# Reading a minibinder interface on a Marinomonas immunity protein, substitution by substitution

The target was an immunity MXAN-0049 domain-containing protein from Marinomonas: MSTKNTFWRWEKMPVVNELTVRTITVFDRDRDIVILKPNDDMDAGPYLEGEIHTDQLNVMFDDELVLHARFTECFEDKQDRDVTVRPVEFHLNDEQQDTESWIHISIVGRVLAIDYQASAYTVDDDNSIKSIEHLVLDHANIERSGMHIFRIYGFEDWILVSDTLKQQLQTMNISGMRFLPV

The starting design was a 64-residue minibinder: RRRRKPKYKLNNLTQEEKEEQIAKQAKKAKKKGMDDDELDEVFDLLLDFFDEDDVERIWDEVFG

Computed backbone of the complex, before any changes:
């Protein structure tokens, strides 16, 4: 039996006053971790902004995802193909202690997921895709990839997840992320 | 005023790997079209992890 998986756009939920870390991410190869540098200058101010906590930690200067570590199991069978998952080292100052554990998820999978003949999109002067007005998926390419989470090759702002992964995340009641129909 | 920017030890990274990380962050900032205040913030954060001379040189290579 051949049944095409439904895929969903997966993106950060807009959350007013969400906890935001104003930092870059740095990979520490020796410890195989990602470092978020908390500001240890109590007067500097803006390393942390916001008070609303979700399972998604907003890191202002990073395009990847930082999620609560309770979601590690969703990605274990996808490591080194769809994603690279690493523990996060995150040190808060005394006023904004973070007692939660976090993982950094680098979405390394890329799939030629756009059916260019059926989709409607706009290109920039260099022929890169500027926007997608109507996306039609190339299900054959997606199926051949075997991936459950990936960025669209040629339009990497969009992350797609399989219905299987979406259901797993929703069963665990993930907050701070949303799923949009393609 | 004393500037407090402790450097993290990035053990076992070669000089080339450190430079690649700096370039990666600078290129991301340029691609996002960050304004001058945001760029200064990223530059200052890089100084917490990497040697200042390396950050300055690679930043200038990326931004011209």
């Amino acid at each position: 039996m051949s049944t095409k998986n439904t895929f969903w756009r997966w993106e950060k939920m807009p959350v007013v006053n969400e906890l935001t870390v104003r930092t870059i991410t740095v990979f520490d190869r020796d410890r195989d971790i990602v470092i978020l540098k908390p500001n240890d200058d109590m007067d500097a101010g803006p390393y942390l902004e916001g008070e609303i906590h979700t399972d998604q930690l907003n890191v202002m200067f990073d395009d990847e995802l930082v999620l609560h570590a309770r979601f590690t199991e969703c990605f274990e069978d996808k490591q080194d193909r769809d994603v690279t998952v690493r523990p996060v080292e995150f040190h808060l100052n005394d006023e904004q202690q973070d007692t939660e554990s976090w993982i950094h998820i680098s979405i390394v999978g890329r799939v030629l997921a756009i059916d260019y003949q059926a989709s409607a999109y706009t290109v920039d002067d260099d022929n890169s895709i500027k926007s997608i007005e109507h996306l039609v998926l190339d299900h054959a390419n997606i199926e051949r990839s075997g991936m459950h989470i990936f960025r669209i090759y040629g339009f990497e702002d969009w992350i797609l997840v399989s219905d299987t992964l979406k259901q797993q995340l929703q069963t665990m009641n993930i907050s701070g992320m949303r799923f949009l129909p393609v | 005023r004393r500037r407090r920017k402790p450097k993290y030890k990035l053990n076992n990274l070669t000089q080339e790997e450190k430079e690649e990380q700096i370039a990666k962050q600078a290129k991301k900032a340029k691609k996002k079209g960050m304004d001058d205040d945001e760029l200064d913030e990223v530059f200052d954060l890089l100084l917490d992890f990497f040697d200042e001379d390396d950050v300055e040189r690679i930043w200038d290579e990326v931004f011209g």

The site on the target combined exposed hydrophobic side chains (Ile24, Val26, Ile35 and Phe61) with charged ones, including Arg22, Lys37, Asp62 and the stretch from Asp28 to Arg31. The binder met it with an N-terminal loop and two helices. Nothing was tested at the bench: all structures and effects on binding were model predictions.

Each mutant was made from the parent sequence, meaning the best design up to that point. Substituted residues always belong to the binder, and the partners they touch belong to the target.

## 1. Glutamate 17 to lysine

Glu17, in the binder's first helix, formed a salt bridge with target Arg29. The predicted affinity of the lysine mutant came out behind that of the parent sequence. It could not be placed confidently on the target, plausibly because the substitution turned an attractive pair into two positive charges.

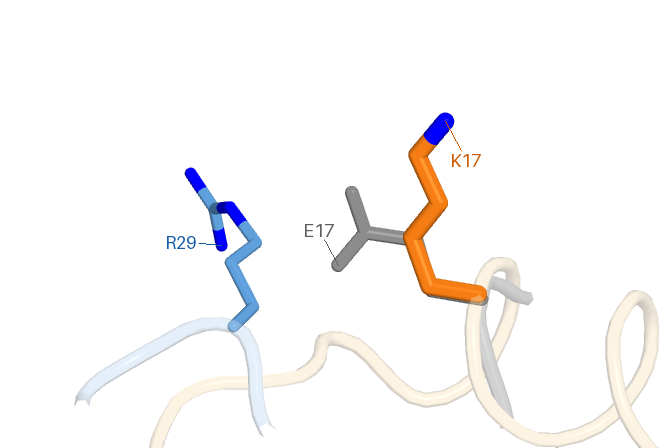
Glutamate 17 to lysine, overlaid on the parent pose beside target Arg29, with the old side chain gray, the new one orange and the target blue. Dashes in these pictures mark polar contacts in a single prediction; only those that persist from model to model count as bonds in the text.

## 2. Leucine 10 to tyrosine

Leu10, in the binder's loop, rested against target Val26 and Asp28. Predicted binding was reduced after the substitution. No reliable pose emerged, although the larger ring or its hydroxyl, which is costly to bury without a partner, may have fitted poorly beside Val26.

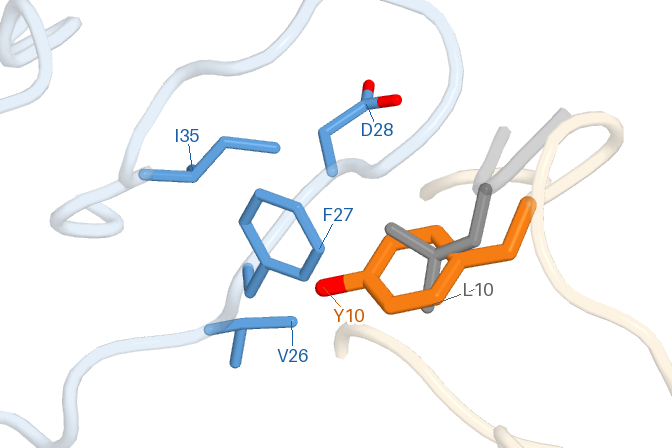
Leucine 10 to tyrosine, overlaid on the parent pose near target Val26, Phe27, Asp28 and Ile35.

## 3. Proline 6 to methionine, glutamine 21 to serine, methionine 34 to phenylalanine

Pro6 had no steady partner, Gln21 grazed target residues Thr25 to Phe27, and Met34 lay against target Phe61. In terms of predicted binding, this mutant was a step backward. Its placement was uncertain, so the contacts could not distinguish between a floppier loop, a shorter reach from position 21 and crowding at Phe61.

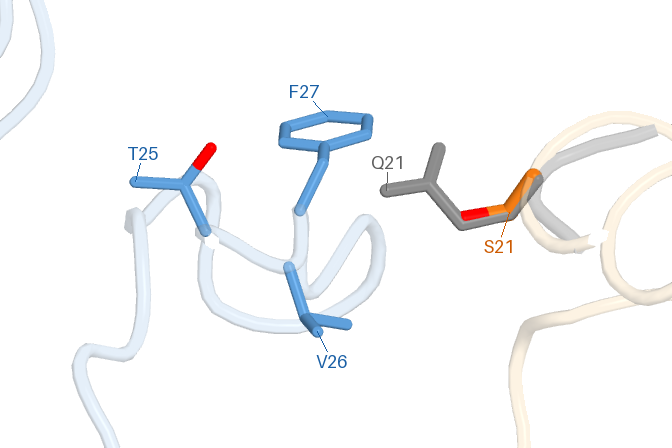
Glutamine 21 to serine, overlaid on the parent pose near target Thr25, Val26 and Phe27.

## 4. Asparagine 12 to glycine, glutamine 25 to histidine

The loop residue Asn12 hydrogen-bonded to target Asp30 and, through its backbone, to Arg29. Gln25, in the first helix, touched target Ile24 and bonded to the Thr25 backbone. With both substitutions, the binder was predicted to bind far more tightly, and this mutant became the parent sequence.

His25 preserved both of glutamine's interactions. Gly12 gave up Asp30 but kept the Arg29 bond, while binder Asn11 gained a backbone-to-backbone hydrogen bond with Arg29. Glycine's conformational freedom may have let the loop settle closer, though neither substitution was tested alone.

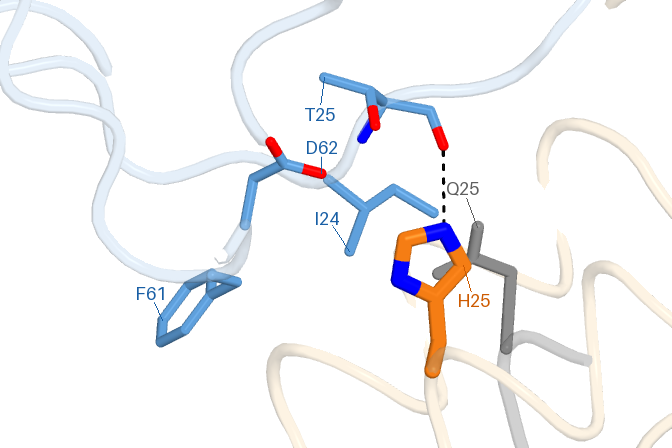
Glutamine 25 to histidine, with target Ile24, Thr25, Phe61 and Asp62.

## 5. Tyrosine 8 to aspartate, glutamate 17 to aspartate, leucine 45 to phenylalanine

Tyr8 leaned on target Lys37, and Glu17 paired with Arg29. Leu45, in the second helix, sat among target Thr23, Ile24, Asn39 and Phe61. The computed effect on binding was a large reduction, and no dependable pose was found. Losing an aromatic surface, shortening the salt-bridging side chain and forcing a ring into leucine's space could each have contributed.

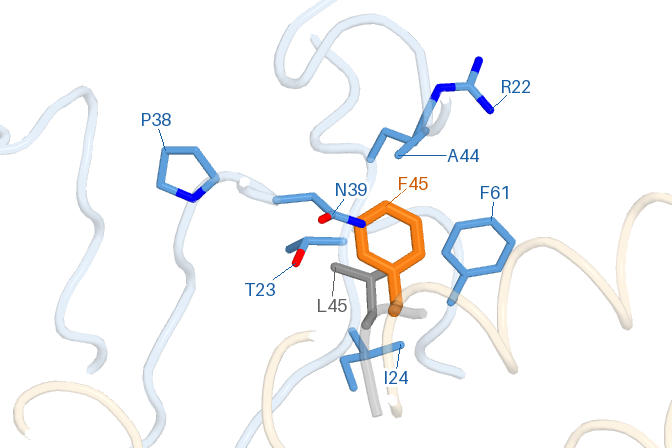
Leucine 45 to phenylalanine, with target residues including Thr23, Ile24, Asn39 and Phe61.

## 6. Asparagine 11 to aspartate, glycine 12 to asparagine, histidine 25 to tyrosine

Asn11 made backbone hydrogen bonds with target Arg29 and Asp30, Gly12 bonded to Arg29, and His25 engaged Ile24 and Thr25. Set against the parent sequence, this mutant came out far behind in predicted affinity.

The pose shifted, and Asp11 lost steady contact with the target. Asn12 now bonded to Asp28 and touched Asp30, while Tyr25 kept histidine's contacts and added a bond to Thr25. An acid introduced near target Asp28 and Asp30 may have disrupted the backbone pairing, a loss that new hydrogen bonds apparently did not repay.

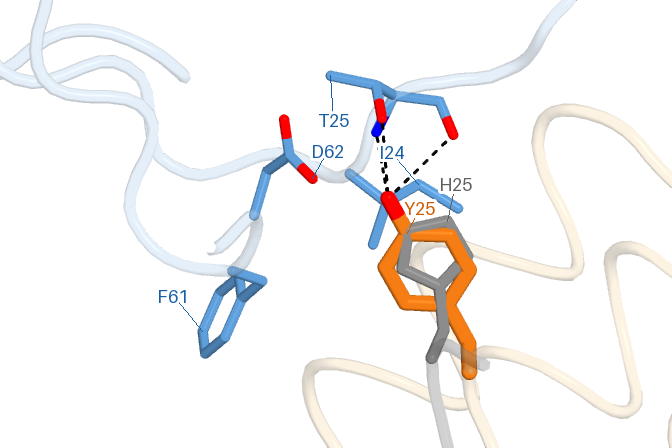
Histidine 25 to tyrosine, with target Ile24, Thr25, Phe61 and Asp62.

## 7. Glutamine 21 to methionine

In this parent sequence, Gln21 lay against target Phe27 and hydrogen-bonded to its backbone. Modelled binding was weaker after the substitution. Met21 touched both Val26 and Phe27 but had no amide to make the hydrogen bond, and in this setting the extra nonpolar contact seemed an inadequate replacement.

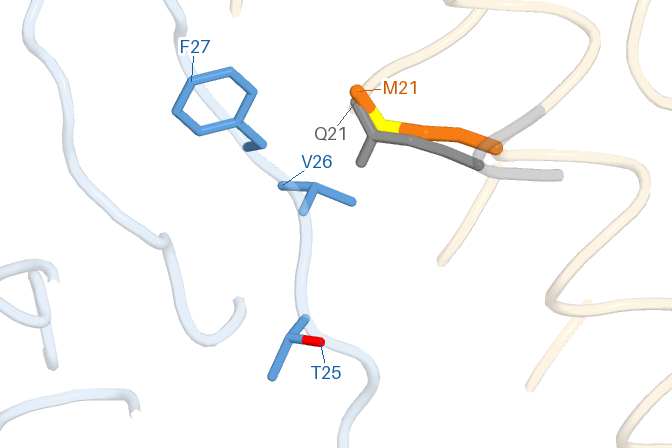
Glutamine 21 to methionine, with target Thr25, Val26 and Phe27.

## 8. Lysine 7 to leucine, lysine 9 to glutamate, glutamine 21 to leucine

Lys7 and Lys9 brushed target Asp40 and Asp28, respectively, while Gln21 held the Phe27 backbone. For predicted binding, the combination was a long step backward, with no trustworthy pose. Making the loop less positive probably suited this acidic target poorly, and leucine could not supply glutamine's hydrogen bond.

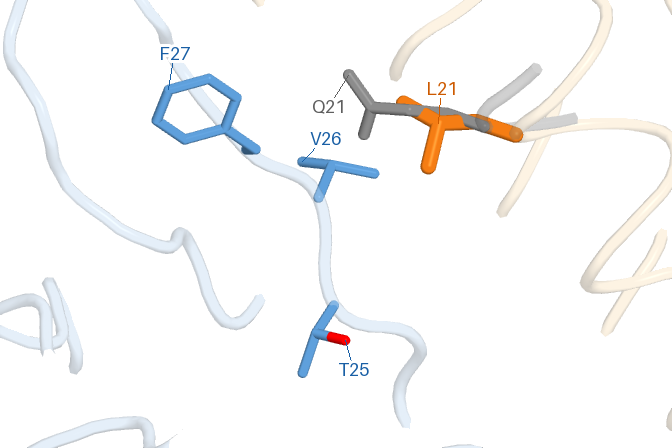
Glutamine 21 to leucine, with target Thr25, Val26 and Phe27.

## 9. Leucine 10 to methionine, asparagine 11 to arginine

Leu10 touched target Val26, and Asn11 paired with the backbone of Arg29 and Asp30. Once both were replaced, the binder was expected to bind far more loosely.

Met10 still reached Val26, and Arg11 kept the Asp30 contacts, but the backbone bond to Arg29 disappeared and no salt bridge appeared. That loss and two more flexible side chains may have mattered, though the contacts hardly explained so large a drop.

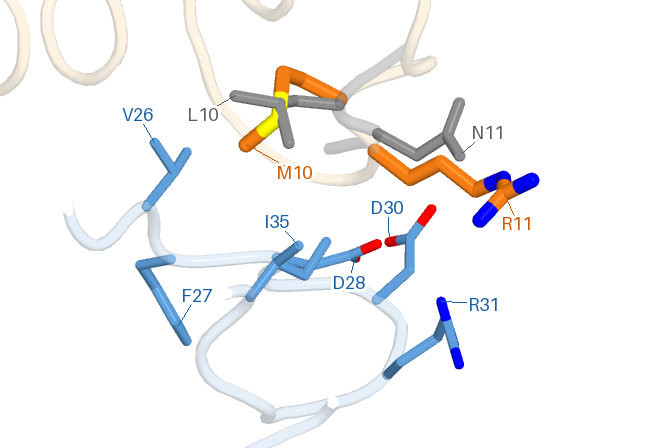
Leucine 10 to methionine and asparagine 11 to arginine, with target residues including Val26, Asp28 and Asp30.

## 10. Valine 42 to arginine, leucine 45 to aspartate, leucine 46 to alanine

All three lay on the binder's second helix: Val42 against target Phe61, Leu46 against Ile24, and Leu45 against both. The predicted effect on binding was a steep reduction. No convincing pose remained, most likely because two charges and a small alanine offered little to a hydrophobic patch.

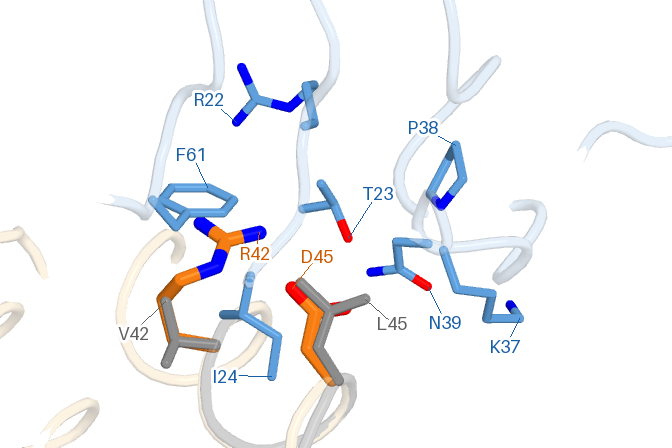
Valine 42 to arginine and leucine 45 to aspartate, overlaid on the parent pose near target Thr23, Ile24, Asn39 and Phe61.

## 11. Leucine 10 to isoleucine, glutamate 38 to alanine, leucine 45 to arginine

Leu10 contacted target Val26, Glu38 in the second helix lay against Phe61, and Leu45 spanned Ile24 and Phe61. The mutant's computed affinity fell far behind that of the parent sequence, and its position on the target was unresolved. Burying a charge at position 45 was a likely cost, but the altered branching at 10 and the trimmed side chain at 38 could not be ruled out.

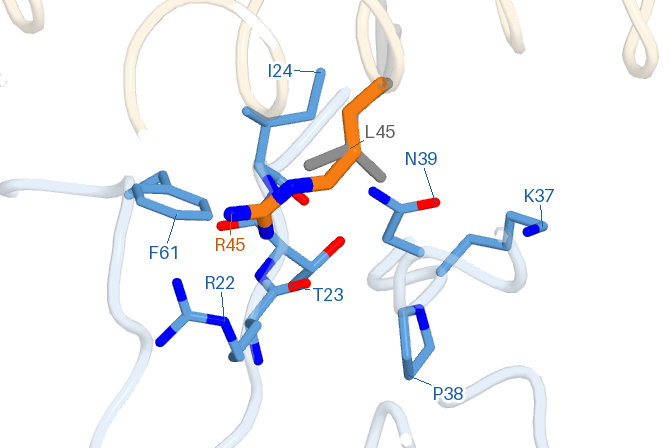
Leucine 45 to arginine, overlaid on the parent pose near target Arg22, Ile24, Lys37 and Phe61.

## 12. Leucine 45 to methionine, phenylalanine 49 to methionine

Leu45 sat by target Ile24 and Phe61, and Phe49, one helical turn along, covered Val26, Ile35 and Lys37. Predicted binding after these substitutions was greatly reduced, with no secure pose. Because methionine is also nonpolar, this suggested that shape or rigidity mattered at one or both positions.

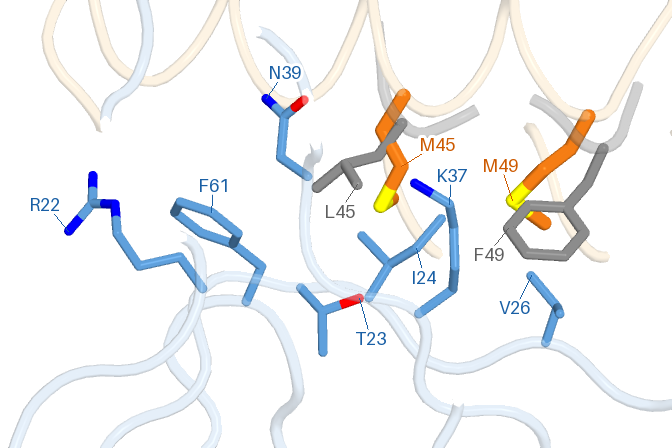
Leucine 45 and phenylalanine 49 to methionine, overlaid on the parent pose near target Ile24, Val26, Lys37 and Phe61.

## 13. Leucine 10 to phenylalanine

Leu10's only steady partner in the parent sequence was target Val26. In terms of predicted binding, phenylalanine was an improvement, and this mutant became the parent sequence.

Phe10 reached both Val26 and Asp28. Binder Tyr8 gained hydrogen bonds to target Asp28 and Arg31, while binder Asn11 lost its backbone bonds to Arg29 and Asp30, so that pairing seemed dispensable when the loop found another grip. Tyrosine's poorer showing in mutant 2 might have reflected its hydroxyl, although the parent sequence also differed.

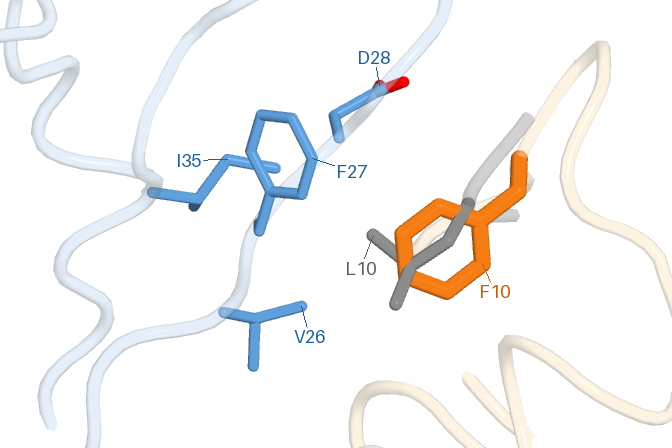
Leucine 10 to phenylalanine, with target Val26, Phe27, Asp28 and Ile35.

## 14. Phenylalanine 10 to leucine, leucine 13 to tyrosine, glutamine 15 to glutamate

Phe10 covered target Val26 and Asp28, the loop residue Leu13 leaned on Arg29, and Gln15 in the first helix had no steady partner. With these substitutions, the binder was predicted to hold the target far more loosely.

Leu10 kept both partners, and Tyr13 lay along Phe27 to Arg29, bonding to the Phe27 backbone. However, binder Tyr8 lost Asp28 and binder Phe50 lost Val26. Those losses, or the added negative charge facing an acidic target, may have outweighed the new contacts.

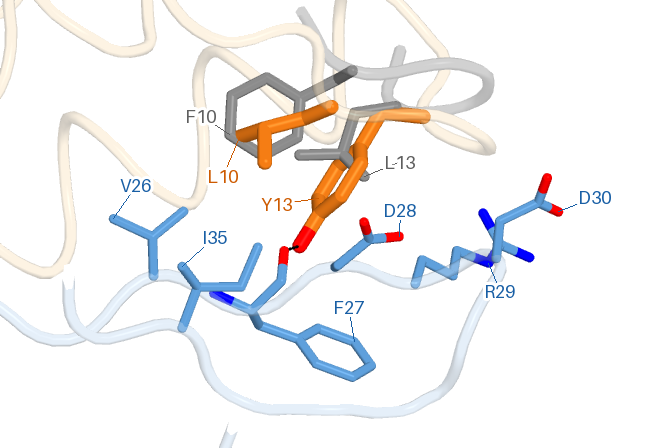
Phenylalanine 10 to leucine and leucine 13 to tyrosine, with target Val26 to Asp30 and Ile35.

## 15. Asparagine 11 to lysine, leucine 13 to tyrosine

Asn11 now only skimmed target Asp30, and Leu13 rested on Arg29. Judged against the parent sequence, the modelled effect on binding was a reduction.

Lys11 made no salt bridge and stayed at the margin of Asp30. Tyr13 touched Arg29 and bonded to the backbone of Phe27 and Arg29, but binder Glu17 no longer nestled against Arg29. The ring may have competed for room there, though lysine's share was unknown.

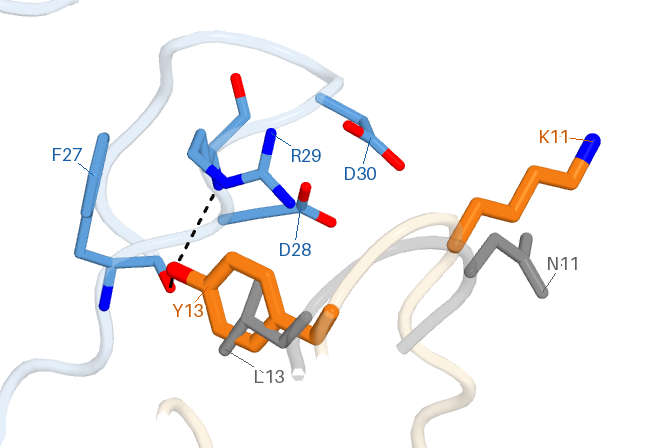
Asparagine 11 to lysine and leucine 13 to tyrosine, with target Phe27 to Asp30.

## 16. Arginine 4 to phenylalanine, histidine 25 to methionine

Arg4 made no lasting contact, whereas His25 touched target Ile24 and bonded to the Thr25 backbone. This mutant's predicted affinity trailed the parent sequence by a wide margin, and no reliable pose was obtained. Glutamine, histidine and tyrosine had all made the Thr25 bond, so losing a polar group there was a plausible cause, as was removing a positive charge.

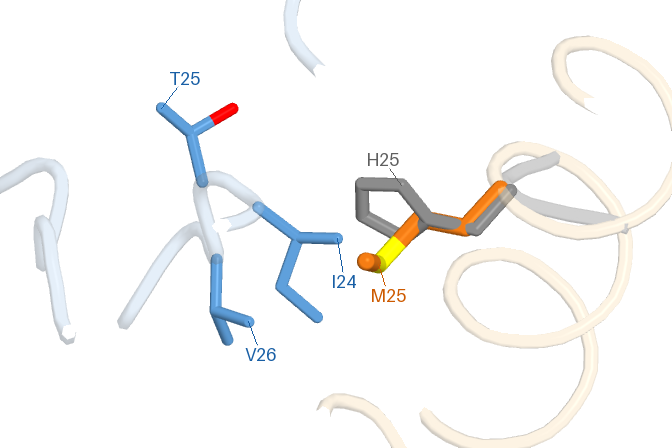
Histidine 25 to methionine, overlaid on the parent pose near target Ile24, Thr25 and Val26.

## 17. Phenylalanine 10 to leucine, leucine 13 to tyrosine, glutamine 21 to methionine

Phe10 lay on target Val26 and Asp28, Leu13 touched Arg29, and Gln21 bonded to the Phe27 backbone. Predicted binding improved after these substitutions, and the mutant was carried forward.

Leu10 retained both contacts, Tyr13 bonded to the backbone of Phe27 and Arg29, and Met21 only grazed Val26 and Phe27. Binder Val42 gained target Ile24 and binder Leu45 gained Pro38, while binder Glu17 and Phe50 lost their packing against Arg29 and Val26, respectively.

This design differed from mutant 14 only in having Met21 and keeping Gln15, yet Met21 alone had been unfavorable in mutant 7. Perhaps Tyr13 took over the Phe27 backbone bond and made glutamine unnecessary, but the absence of Glu15 could also have explained the contrast with mutant 14.

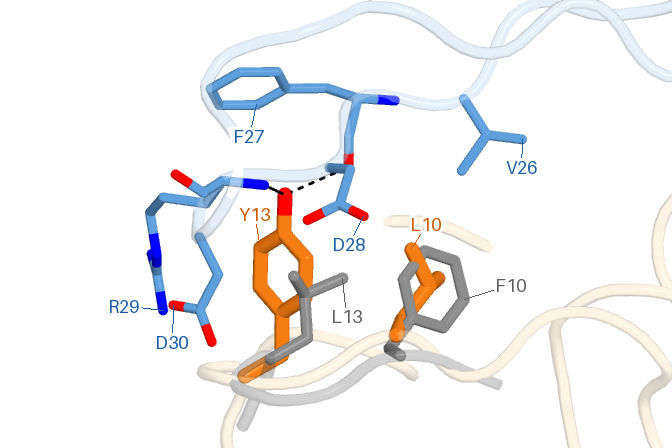
Phenylalanine 10 to leucine and leucine 13 to tyrosine, with target Val26 to Asp30.

## What the predictions favored

The best design overall was mutant 17: RRRRKPKYKLNGYTQEEKEEMIAKHAKKAKKKGMDDDELDEVFDLLLDFFDEDDVERIWDEVFG

It differed from the start by Gly12, Tyr13, Met21 and His25, and was predicted to bind far better, with a confidently modelled interface.

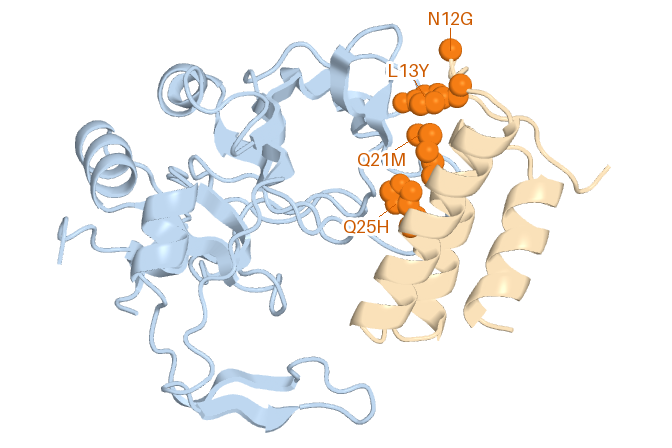
The final complex, with the target pale blue, the binder pale orange and side chains that differ from the start as orange spheres.

The predictions favored keeping the binder's hydrophobic face: Met34, Val42, Leu45 and Leu46 over target Ile24 and Phe61, and Phe49 over Val26 and Ile35. Every mutant that replaced Leu45 fared far worse, although each carried other substitutions too.

They also favored hydrogen bonds to the target backbone from Thr25 to Arg29, supplied by a polar side chain at binder position 25 and by either Gln21 or Tyr13, the latter succeeding only alongside Met21. Glycine suited position 12 in company with His25, and position 10 took leucine or phenylalanine depending on its neighbors. Around this core, binder Glu17 and Glu41 paired with target Arg29 and Arg22, binder Lys7 with target Asp40, Asp41 and Asp94, and binder Lys28 with target Asp62 and Asp63.

On this computed evidence, much of it from combined substitutions, the things to avoid were charging or reshaping the hydrophobic face, reversing the charge at position 17, removing the hydrogen-bonding group at 25, and adding acids in or near the N-terminal loop.